The target was the terminase small subunit from Mycobacteriaceae.

Target sequence: MSTTQRGRPPTTETRIRRQYQDLLEEIGGGRIDYSPDELDMIETAVRLGQRIELLGKALAAESGKEKPDPAVLVRVSAEMRASEKEAAMTAGRVRRGLEKTMAVADKPLTAVRVAGHNGGRR

Starting minibinder sequence: DPVHERLARILERYQAIAAKYGNENSEEVQRDLETVEPILEMARSQDPRTKRQLYGVIRSLLDYIARLLSVDPAARAEAERVLR

The two are predicted to dock like this:
């Protein structure tokens, strides 16, 4: 074997949690955290990712049989696609939540509400 | 059957991607790729509705295989572009 060995891929859970941590840092810049509702959505996304992986394995396993059953293939594939759609919707909800939080954090207070006697400065 | 031909070409591209990036996840990728061609052939003999559904199955299988290529992100990205 050469001295180069490819790193093992992370588990589905670790990969997904890393993606959401990266998203938080990218959008929030270290200034915000996930809300409790967003943390629950991330847990749902992890479970969906694990379900998608299991369905993919099941699809491959049925496909590898000497006589695959078309009905099983279709059902497993449909469930897999449904889970993928749900995961994408969850990711969209989390992203929008972070964007909304940042929009509030970035609003200039002087443009919306003046809290004092310095309103004439700019 | 233009859909059959398109999927057959996509499968060939996936086989080339798997060979190009050759890695330790490759055994599972190769095994799963080998299941795709028999399913594509099975679809030929199915009624039109089942045939369309099995073409969808093949797309799901190839998408799953693209996820297995995650050991090399370049391989995964190339496979996902081909599938789209």
């Amino acid at each position: 074997m050469s001295t180069t060995q490819r790193g093992r891929p992370p588990t589905t859970e670790t990969r997904i949690r890393r993606q959401y941590q990266d998203l938080l840092e990218e959008i929030g810049g270290g200034r915000i955290d996930y809300s409790p509702d967003e943390l629950d959505m991330i847990e749902t996304a992890v479970r969906l990712g694990q379900r998608i992986e299991l369905l993919g394995k099941a699809l491959a396993a049925e496909s590898g049989k000497e006589k695959p059953d078309p009905a099983v293939l279709v059902r497993v594939s449909a469930e897999m696609r449904a889970s993928e759609k749900e995961a994408a919707m969850t990711a969209g909800r989390v992203r929008r939540g972070l964007e909304k939080t940042m929009a509030v954090a970035d609003k200039p207070l002087t443009a919306v509400r003046v809290a004092g006697h310095n309103g004439g400065r700019r | 059957d233009p859909v059959h031909e398109r999927l057959a070409r996509i499968l060939e591209r996936y086989q080339a991607i798997a060979a190009k990036y050759g890695n330790e996840n490759s055994e599972e990728v190769q095994r799963d790729l080998e299941t795709v061609e028999p399913i594509l052939e099975m679809a030929r003999s199915q009624d039109p509705r089942t045939k369309r559904q099995l073409y969808g199955v093949i797309r799901s299988l190839l998408d799953y295989i693209a996820r297995l290529l995650s050991v090399d992100p370049a391989a995964r990205a190339e496979a996902e572009r081909v599938l789209r």

All structures and outcomes below were computed, by predicting each complex and assessing its interface, rather than measured.

## Leu54Lys

Leu54, on the binder's third helix, rested against Pro70 and Leu73 of the target. Swapping it for lysine greatly reduced predicted binding, and the starting design remained the parent. The mutant could not be placed reliably on the target, probably because a charged side chain is costly to bury against nonpolar residues.

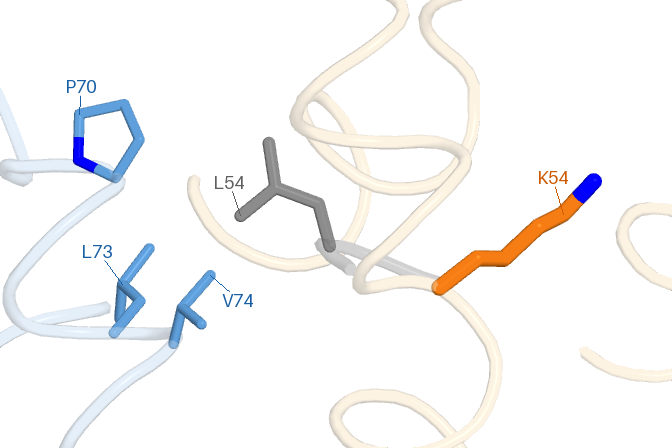
Leu54Lys is laid onto the parent's pose near target Pro70, Leu73 and Val74, with the old side chain gray, the new one orange and target residues blue. Only one of the repeated predictions is pictured each time, with dashes for its possible hydrogen bonds; the text follows the consensus of the predictions, so the two can differ.

## Leu54Phe + Tyr64Met

This mutant changed both Leu54, which touched target Pro70 and Leu73, and Tyr64, which lay against target Gly56 and Lys57. It underperformed badly in silico and was dropped. No dependable binding arrangement emerged. Phenylalanine may have been too bulky, or methionine a poor substitute for the tyrosine ring, but the two effects could not be separated.

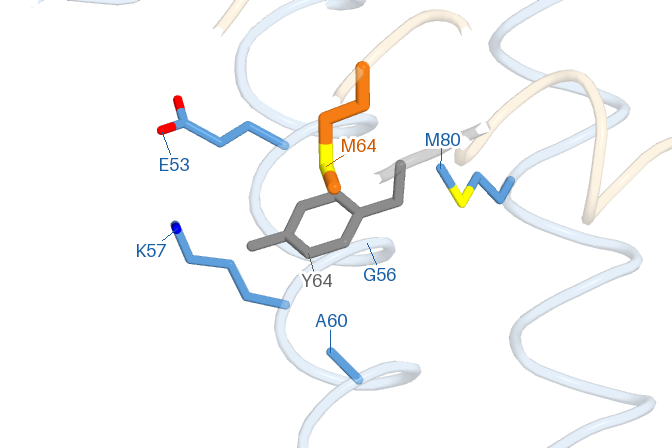
Tyr64Met is shown with target Glu53, Gly56, Lys57, Ala60 and Met80.

## Gln46His

Gln46, in a binder loop, had no consistent contact with the target. Histidine improved predicted binding, and this mutant became the parent.

His46 only grazed target Pro70, but the whole binder shifted. Its Glu24 and Glu28 formed salt bridges with target Arg18 and Arg15, respectively, and its Arg31 met target Lys57. Meanwhile, binder Thr35 left target Ser63 and Gly64, and binder Val57 left target Leu73. The gain probably owed more to this repositioning than to the histidine's own contact.

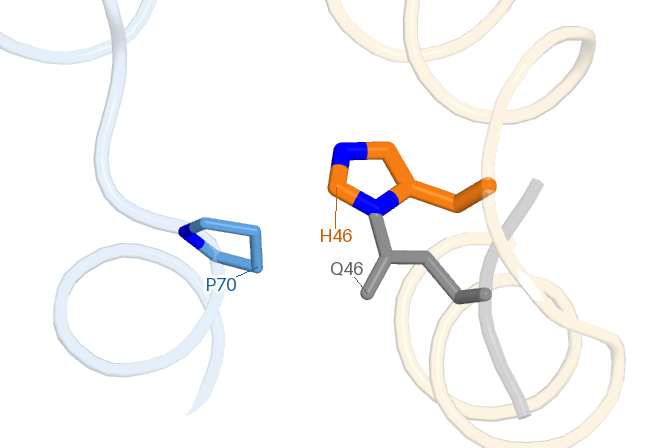
Gln46His is shown beside target Pro70.

## Asn25Tyr

The binder's loop residue Asn25 lay against target Arg15 and hydrogen-bonded to it. The calculation favored the swap to tyrosine, which was carried forward. Tyr25 found no steady partner in this model, and binder Glu24 and Leu61 lost their respective contacts with target Arg18 and Met80. The contacts did not explain the improvement.

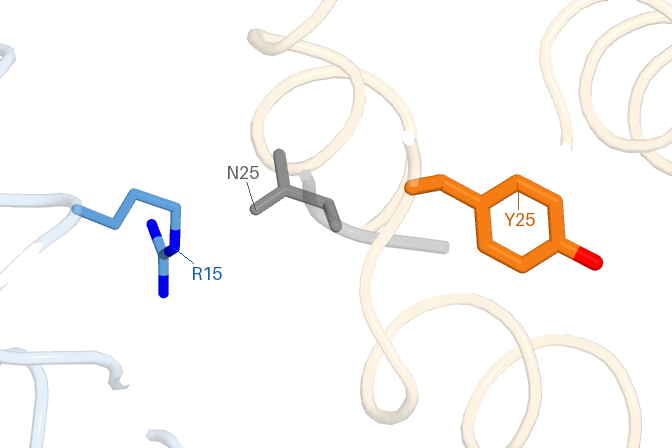
Asn25Tyr is shown beside target Arg15.

## Arg31Glu

Arg31, on the binder's second helix, lay across target Lys57 and Ala60. Glutamate here was expected to reduce affinity sharply, so arginine stayed. The prediction gave no trustworthy pose. Reversing the charge may have caused repulsion from nearby target Glu53, while the shorter side chain would also have offered less surface for packing.

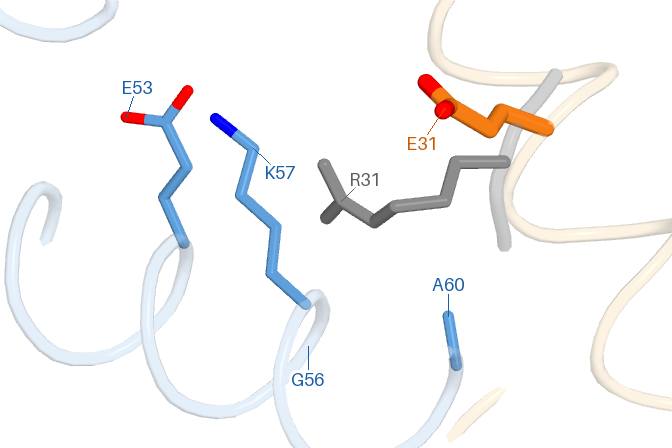
Arg31Glu is shown with target Glu53, Gly56, Lys57 and Ala60.

## Pro38Asn

Pro38 sat within the binder's second helix and just brushed target Ser63. The asparagine mutant outperformed the parent in silico and replaced it.

Asn38 fitted against target Ser63 and formed a hydrogen bond with it. Farther away, binder Glu24 and Tyr25 settled against target Arg15, and Glu24 regained its salt bridge with target Arg18. An amide suits a small polar partner such as serine, and removing a proline may also have relieved strain in the helix.

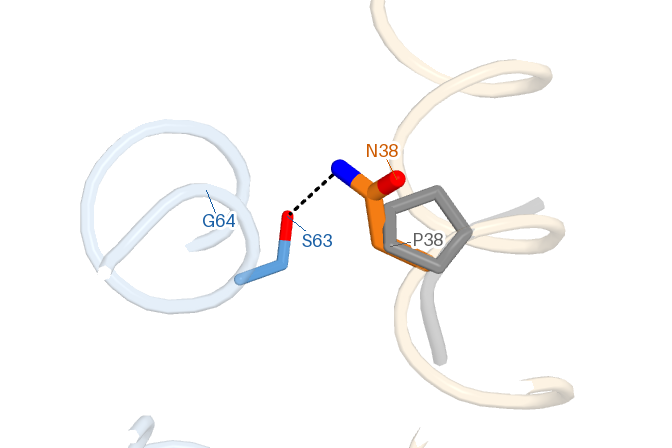
Pro38Asn is shown with target Ser63 and Gly64.

## Arg67Val

Arg67, on the binder's third helix, formed a salt bridge with target Glu84. With valine, predicted binding was essentially unchanged, and the parent was retained. Val67 made no lasting contact. Binder Tyr25 gained target Pro10 but lost a hydrogen bond to target Gln19, while binder Glu24 and Glu28 lost contacts with target Arg15. The salt bridge at position 67 thus appeared dispensable, as exposed ion pairs often are.

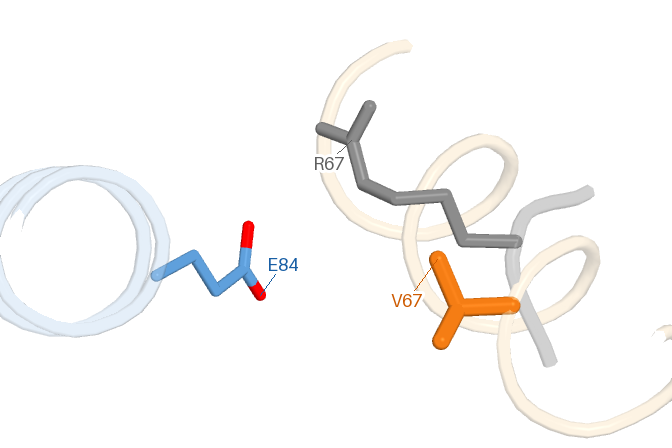
Arg67Val is shown beside target Glu84.

## Glu24Ile + Val57Thr

These swaps replaced the binder's loop residue Glu24, which touched target Arg15 and paired with Arg18, and its third-helix Val57, which sat against target Val74 and Ser77. The calculation strongly disfavored the combination, and neither swap was kept.

Ile24 lay against target Pro9 and Pro10, while Thr57 touched target Leu59 and hydrogen-bonded to Ser77. Binder Tyr25, Glu28 and Ile39 lost interactions with target Gln19, Arg15 and Ser63, respectively. Losing the acid beside two arginines, putting a hydroxyl into a largely nonpolar site, or both could have been responsible.

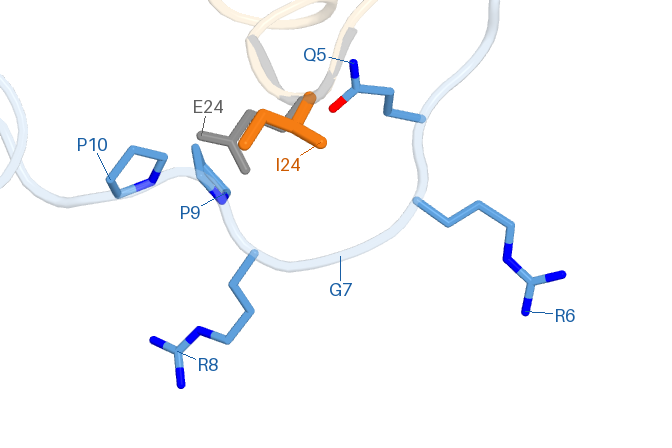
Glu24Ile is shown with the parent laid onto the new pose, beside target residues Gln5 through Pro10.

## Asn38Thr

Binder Asn38 both touched target Ser63 and hydrogen-bonded to it. Threonine reduced predicted binding and was not adopted. Thr38 still reached the serine but made no hydrogen bond, and binder Met42 came away from target Pro70. This suggested that asparagine offered more than the mere absence of proline, probably through the reach and geometry of its amide.

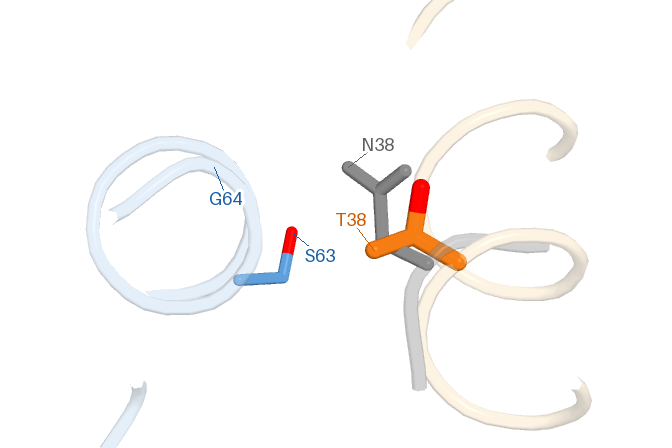
Asn38Thr is shown with target Ser63 and Gly64.

## Val57Tyr

Binder Val57, nestled against target Val74 and Ser77, was next swapped for tyrosine. Predicted binding fell steeply, and valine was retained. The mutant had no reliable docked position. The likeliest explanation was crowding, since a large aromatic ring would struggle to fit where the helices approached closely around a valine.

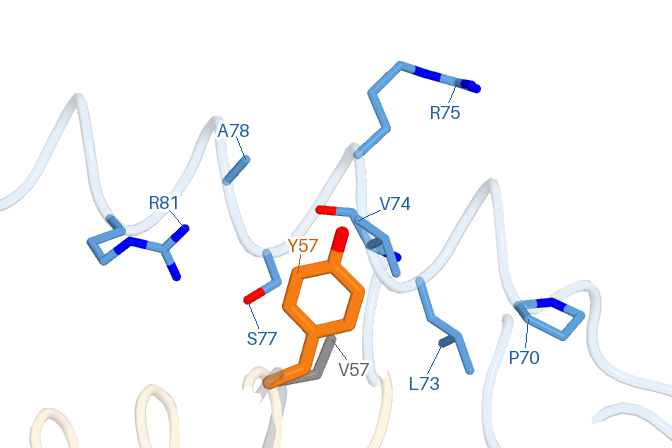
Val57Tyr is laid onto the parent's pose among target residues including Leu73, Val74, Ser77 and Arg81.

## Asp32Asn

Asp32, on the binder's second helix, made only glancing contact with target Gly56. The calculation had no real preference between it and asparagine, so the parent stood. Asn32 had no regular partner, and binder Glu24 slipped off target Arg15. The charge at this peripheral position seemed to matter little.

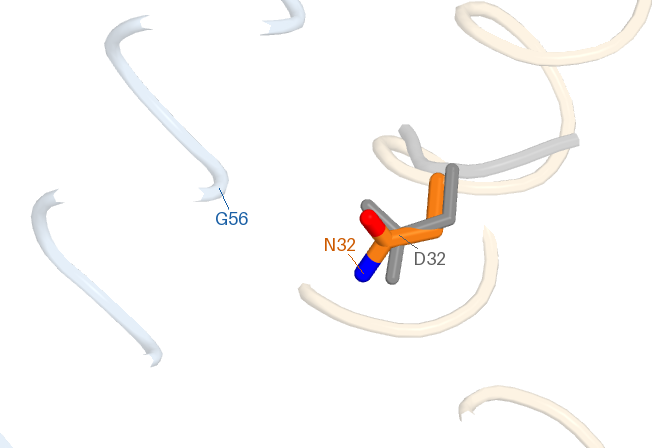
Asp32Asn is shown beside target Gly56.

## His46Met

In the current parent, the binder's loop residue His46 rested on target Pro70. Methionine was expected to leave affinity about the same and was not taken up. Met46 covered the same proline, although binder Glu24 lost its contact with target Arg15. Either side chain could apparently supply a suitable surface for the proline ring.

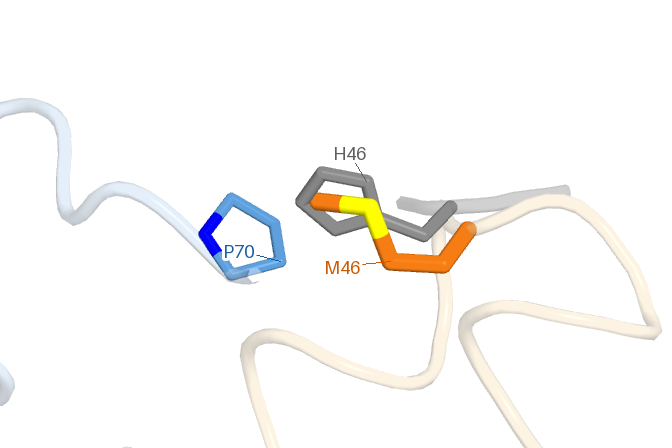
His46Met is shown beside target Pro70.

## Arg67Glu

This swap reversed the charge of binder Arg67, the salt-bridge partner of target Glu84. The mutant underperformed in silico and was set aside.

Glu67 only skimmed target Arg15 and Gln19. Binder Glu24, Tyr25 and Glu28 lost the same contacts as in the valine mutant. Because valine had been tolerated despite those losses and the missing salt bridge, the penalty more likely came from bringing a negative charge near target Glu84.

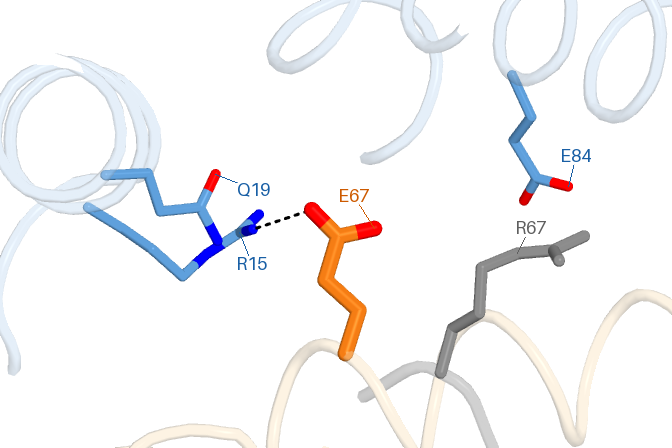
Arg67Glu is shown with target Arg15, Gln19 and Glu84.

## Glu27Trp

Glu27, early in the binder's second helix, scarcely reached target Pro9. The tryptophan mutant performed on a par with the parent in silico and was not kept. Trp27 did pack against the proline, but extra contact with this possibly flexible end of the target seemed to be worth little.

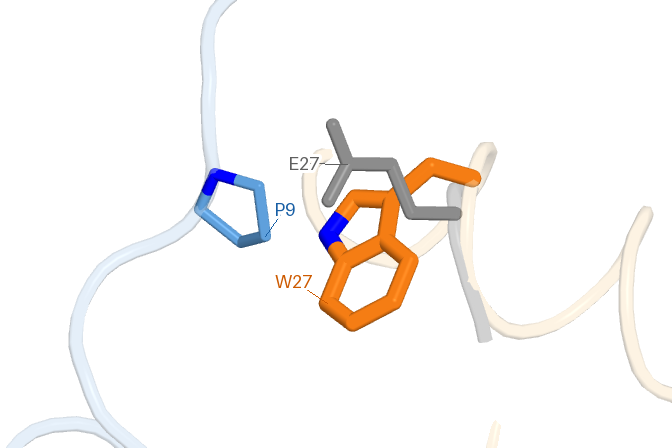
Glu27Trp is shown beside target Pro9.

## Met42Leu

Met42, on the binder's second helix, spanned target Pro68, Pro70 and Leu73. Leucine left predicted binding about where it was, and methionine stayed. Of the three partners, Leu42 kept only Pro68, suggesting that partial coverage of this patch by a nonpolar side chain was enough.

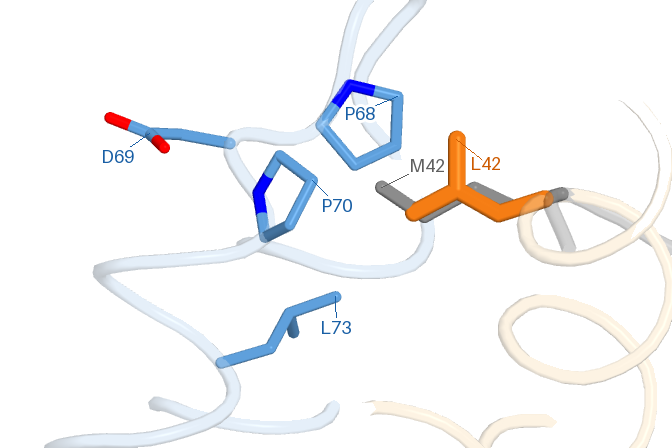
Met42Leu is shown with target Pro68, Asp69, Pro70 and Leu73.

## Ser60Gly + Ala66Lys

Both swaps fell on the binder's third helix, where Ser60 hydrogen-bonded to target Arg81 and Ala66 had no stable target contact. The pair was neither favored nor disfavored by the calculation, and the parent remained. Gly60 made only faint contact with the arginine, and Lys66 found no partner. The hydrogen bond was probably expendable, unless the swaps offset each other.

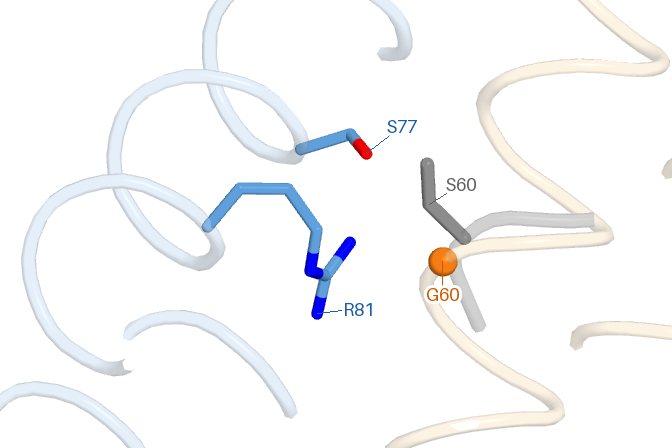
Ser60Gly is shown with target Ser77 and Arg81.

## Ser60Tyr

Binder Ser60, with its hydrogen bond to target Arg81, was then swapped alone for tyrosine. Predicted binding was effectively unchanged, so serine was kept. Tyr60 spread over target Met80, Arg81 and Glu84 and hydrogen-bonded to the glutamate. However, binder Glu24 and Ile39 lost contact with target Arg15 and Ser63, respectively, which may have cancelled the local gain.

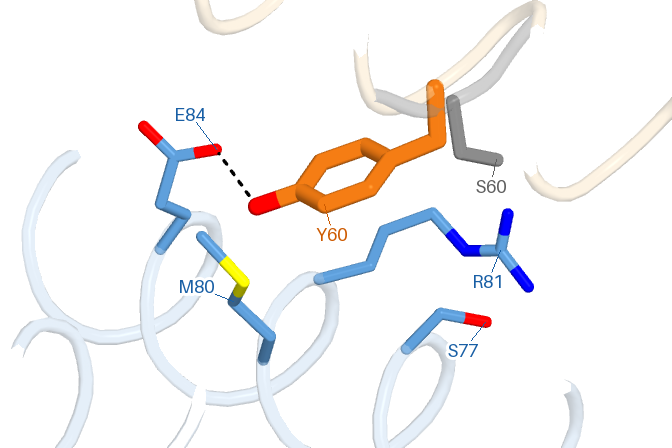
Ser60Tyr is shown with target Ser77, Met80, Arg81 and Glu84.

## Leu33Gln + Tyr64Arg

Leu33, on the binder's second helix, had no persistent target contact, whereas Tyr64, on the third, now lay against target Ile52, Met80 and Glu84. The double swap was expected to enhance affinity, and the mutant became the parent.

Gln33 stayed out of the interface. Arg64 kept the contact with target Met80 and formed a salt bridge with Glu84, while binder Glu24 gained a backbone hydrogen bond and a salt bridge to target Arg15. Arginine plausibly suited this site because its hydrocarbon stem could lie on methionine while its charged tip met the acid. Neither swap was tested alone, however, so the credit belonged to the pair.

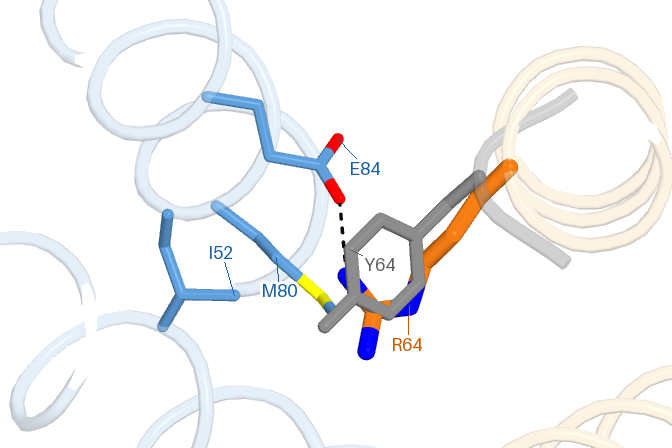
Tyr64Arg is shown with target Ile52, Met80 and Glu84.

## Ile10Arg

Ile10, on the binder's first helix, lay away from the target. Arginine made no appreciable difference to predicted binding and was not retained. Arg10 likewise found no target partner, which probably explained the tolerance. An additional salt bridge appeared between binder Arg64 and target Glu53, without evident benefit.

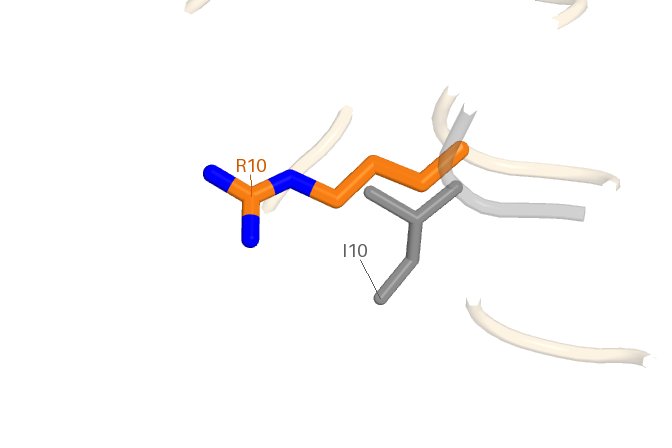
Ile10Arg is shown with no target residue near enough to be drawn.

## What the predictions favored

The best design combined Asn25Tyr + Leu33Gln + Pro38Asn + Gln46His + Tyr64Arg. It far outperformed the starting design in silico, and its interface was predicted with confidence.

Final minibinder sequence: DPVHERLARILERYQAIAAKYGNEYSEEVQRDQETVENILEMARSHDPRTKRQLYGVIRSLLDRIARLLSVDPAARAEAERVLR

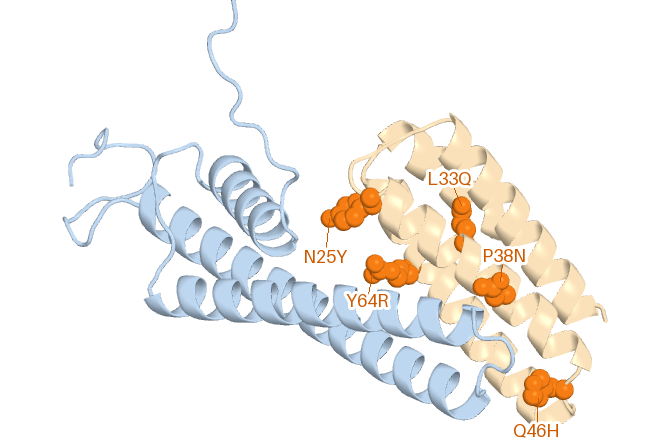
The final complex is shown with the target pale blue, the binder pale orange and side chains that differ from the start as orange spheres.

The predictions favored a binder with modestly sized nonpolar side chains against target Pro70, Leu73 and Val74. Binder Leu54 and Val57 appeared central, supported by Ile39, methionine or leucine at 42, and histidine or methionine at 46. Beside this patch, asparagine at 38 was preferred to proline or threonine as a partner for target Ser63.

Elsewhere, the favored design matched charges. Binder Glu24 and Glu28 faced the basic patch of target Arg15 and Arg18, with binder Tyr25 hydrogen-bonding to target Gln19. Binder Arg31 paired with target Glu53, and binder Arg64 and Arg67 with target Glu84, although valine also served at 67.

The calculations argued against lysine at binder position 54, a bulky ring at 57, acids at 31 or 67, and the combinations Leu54Phe + Tyr64Met and Glu24Ile + Val57Thr. Large aromatic side chains at 27 or 60 added contact without improving predicted binding.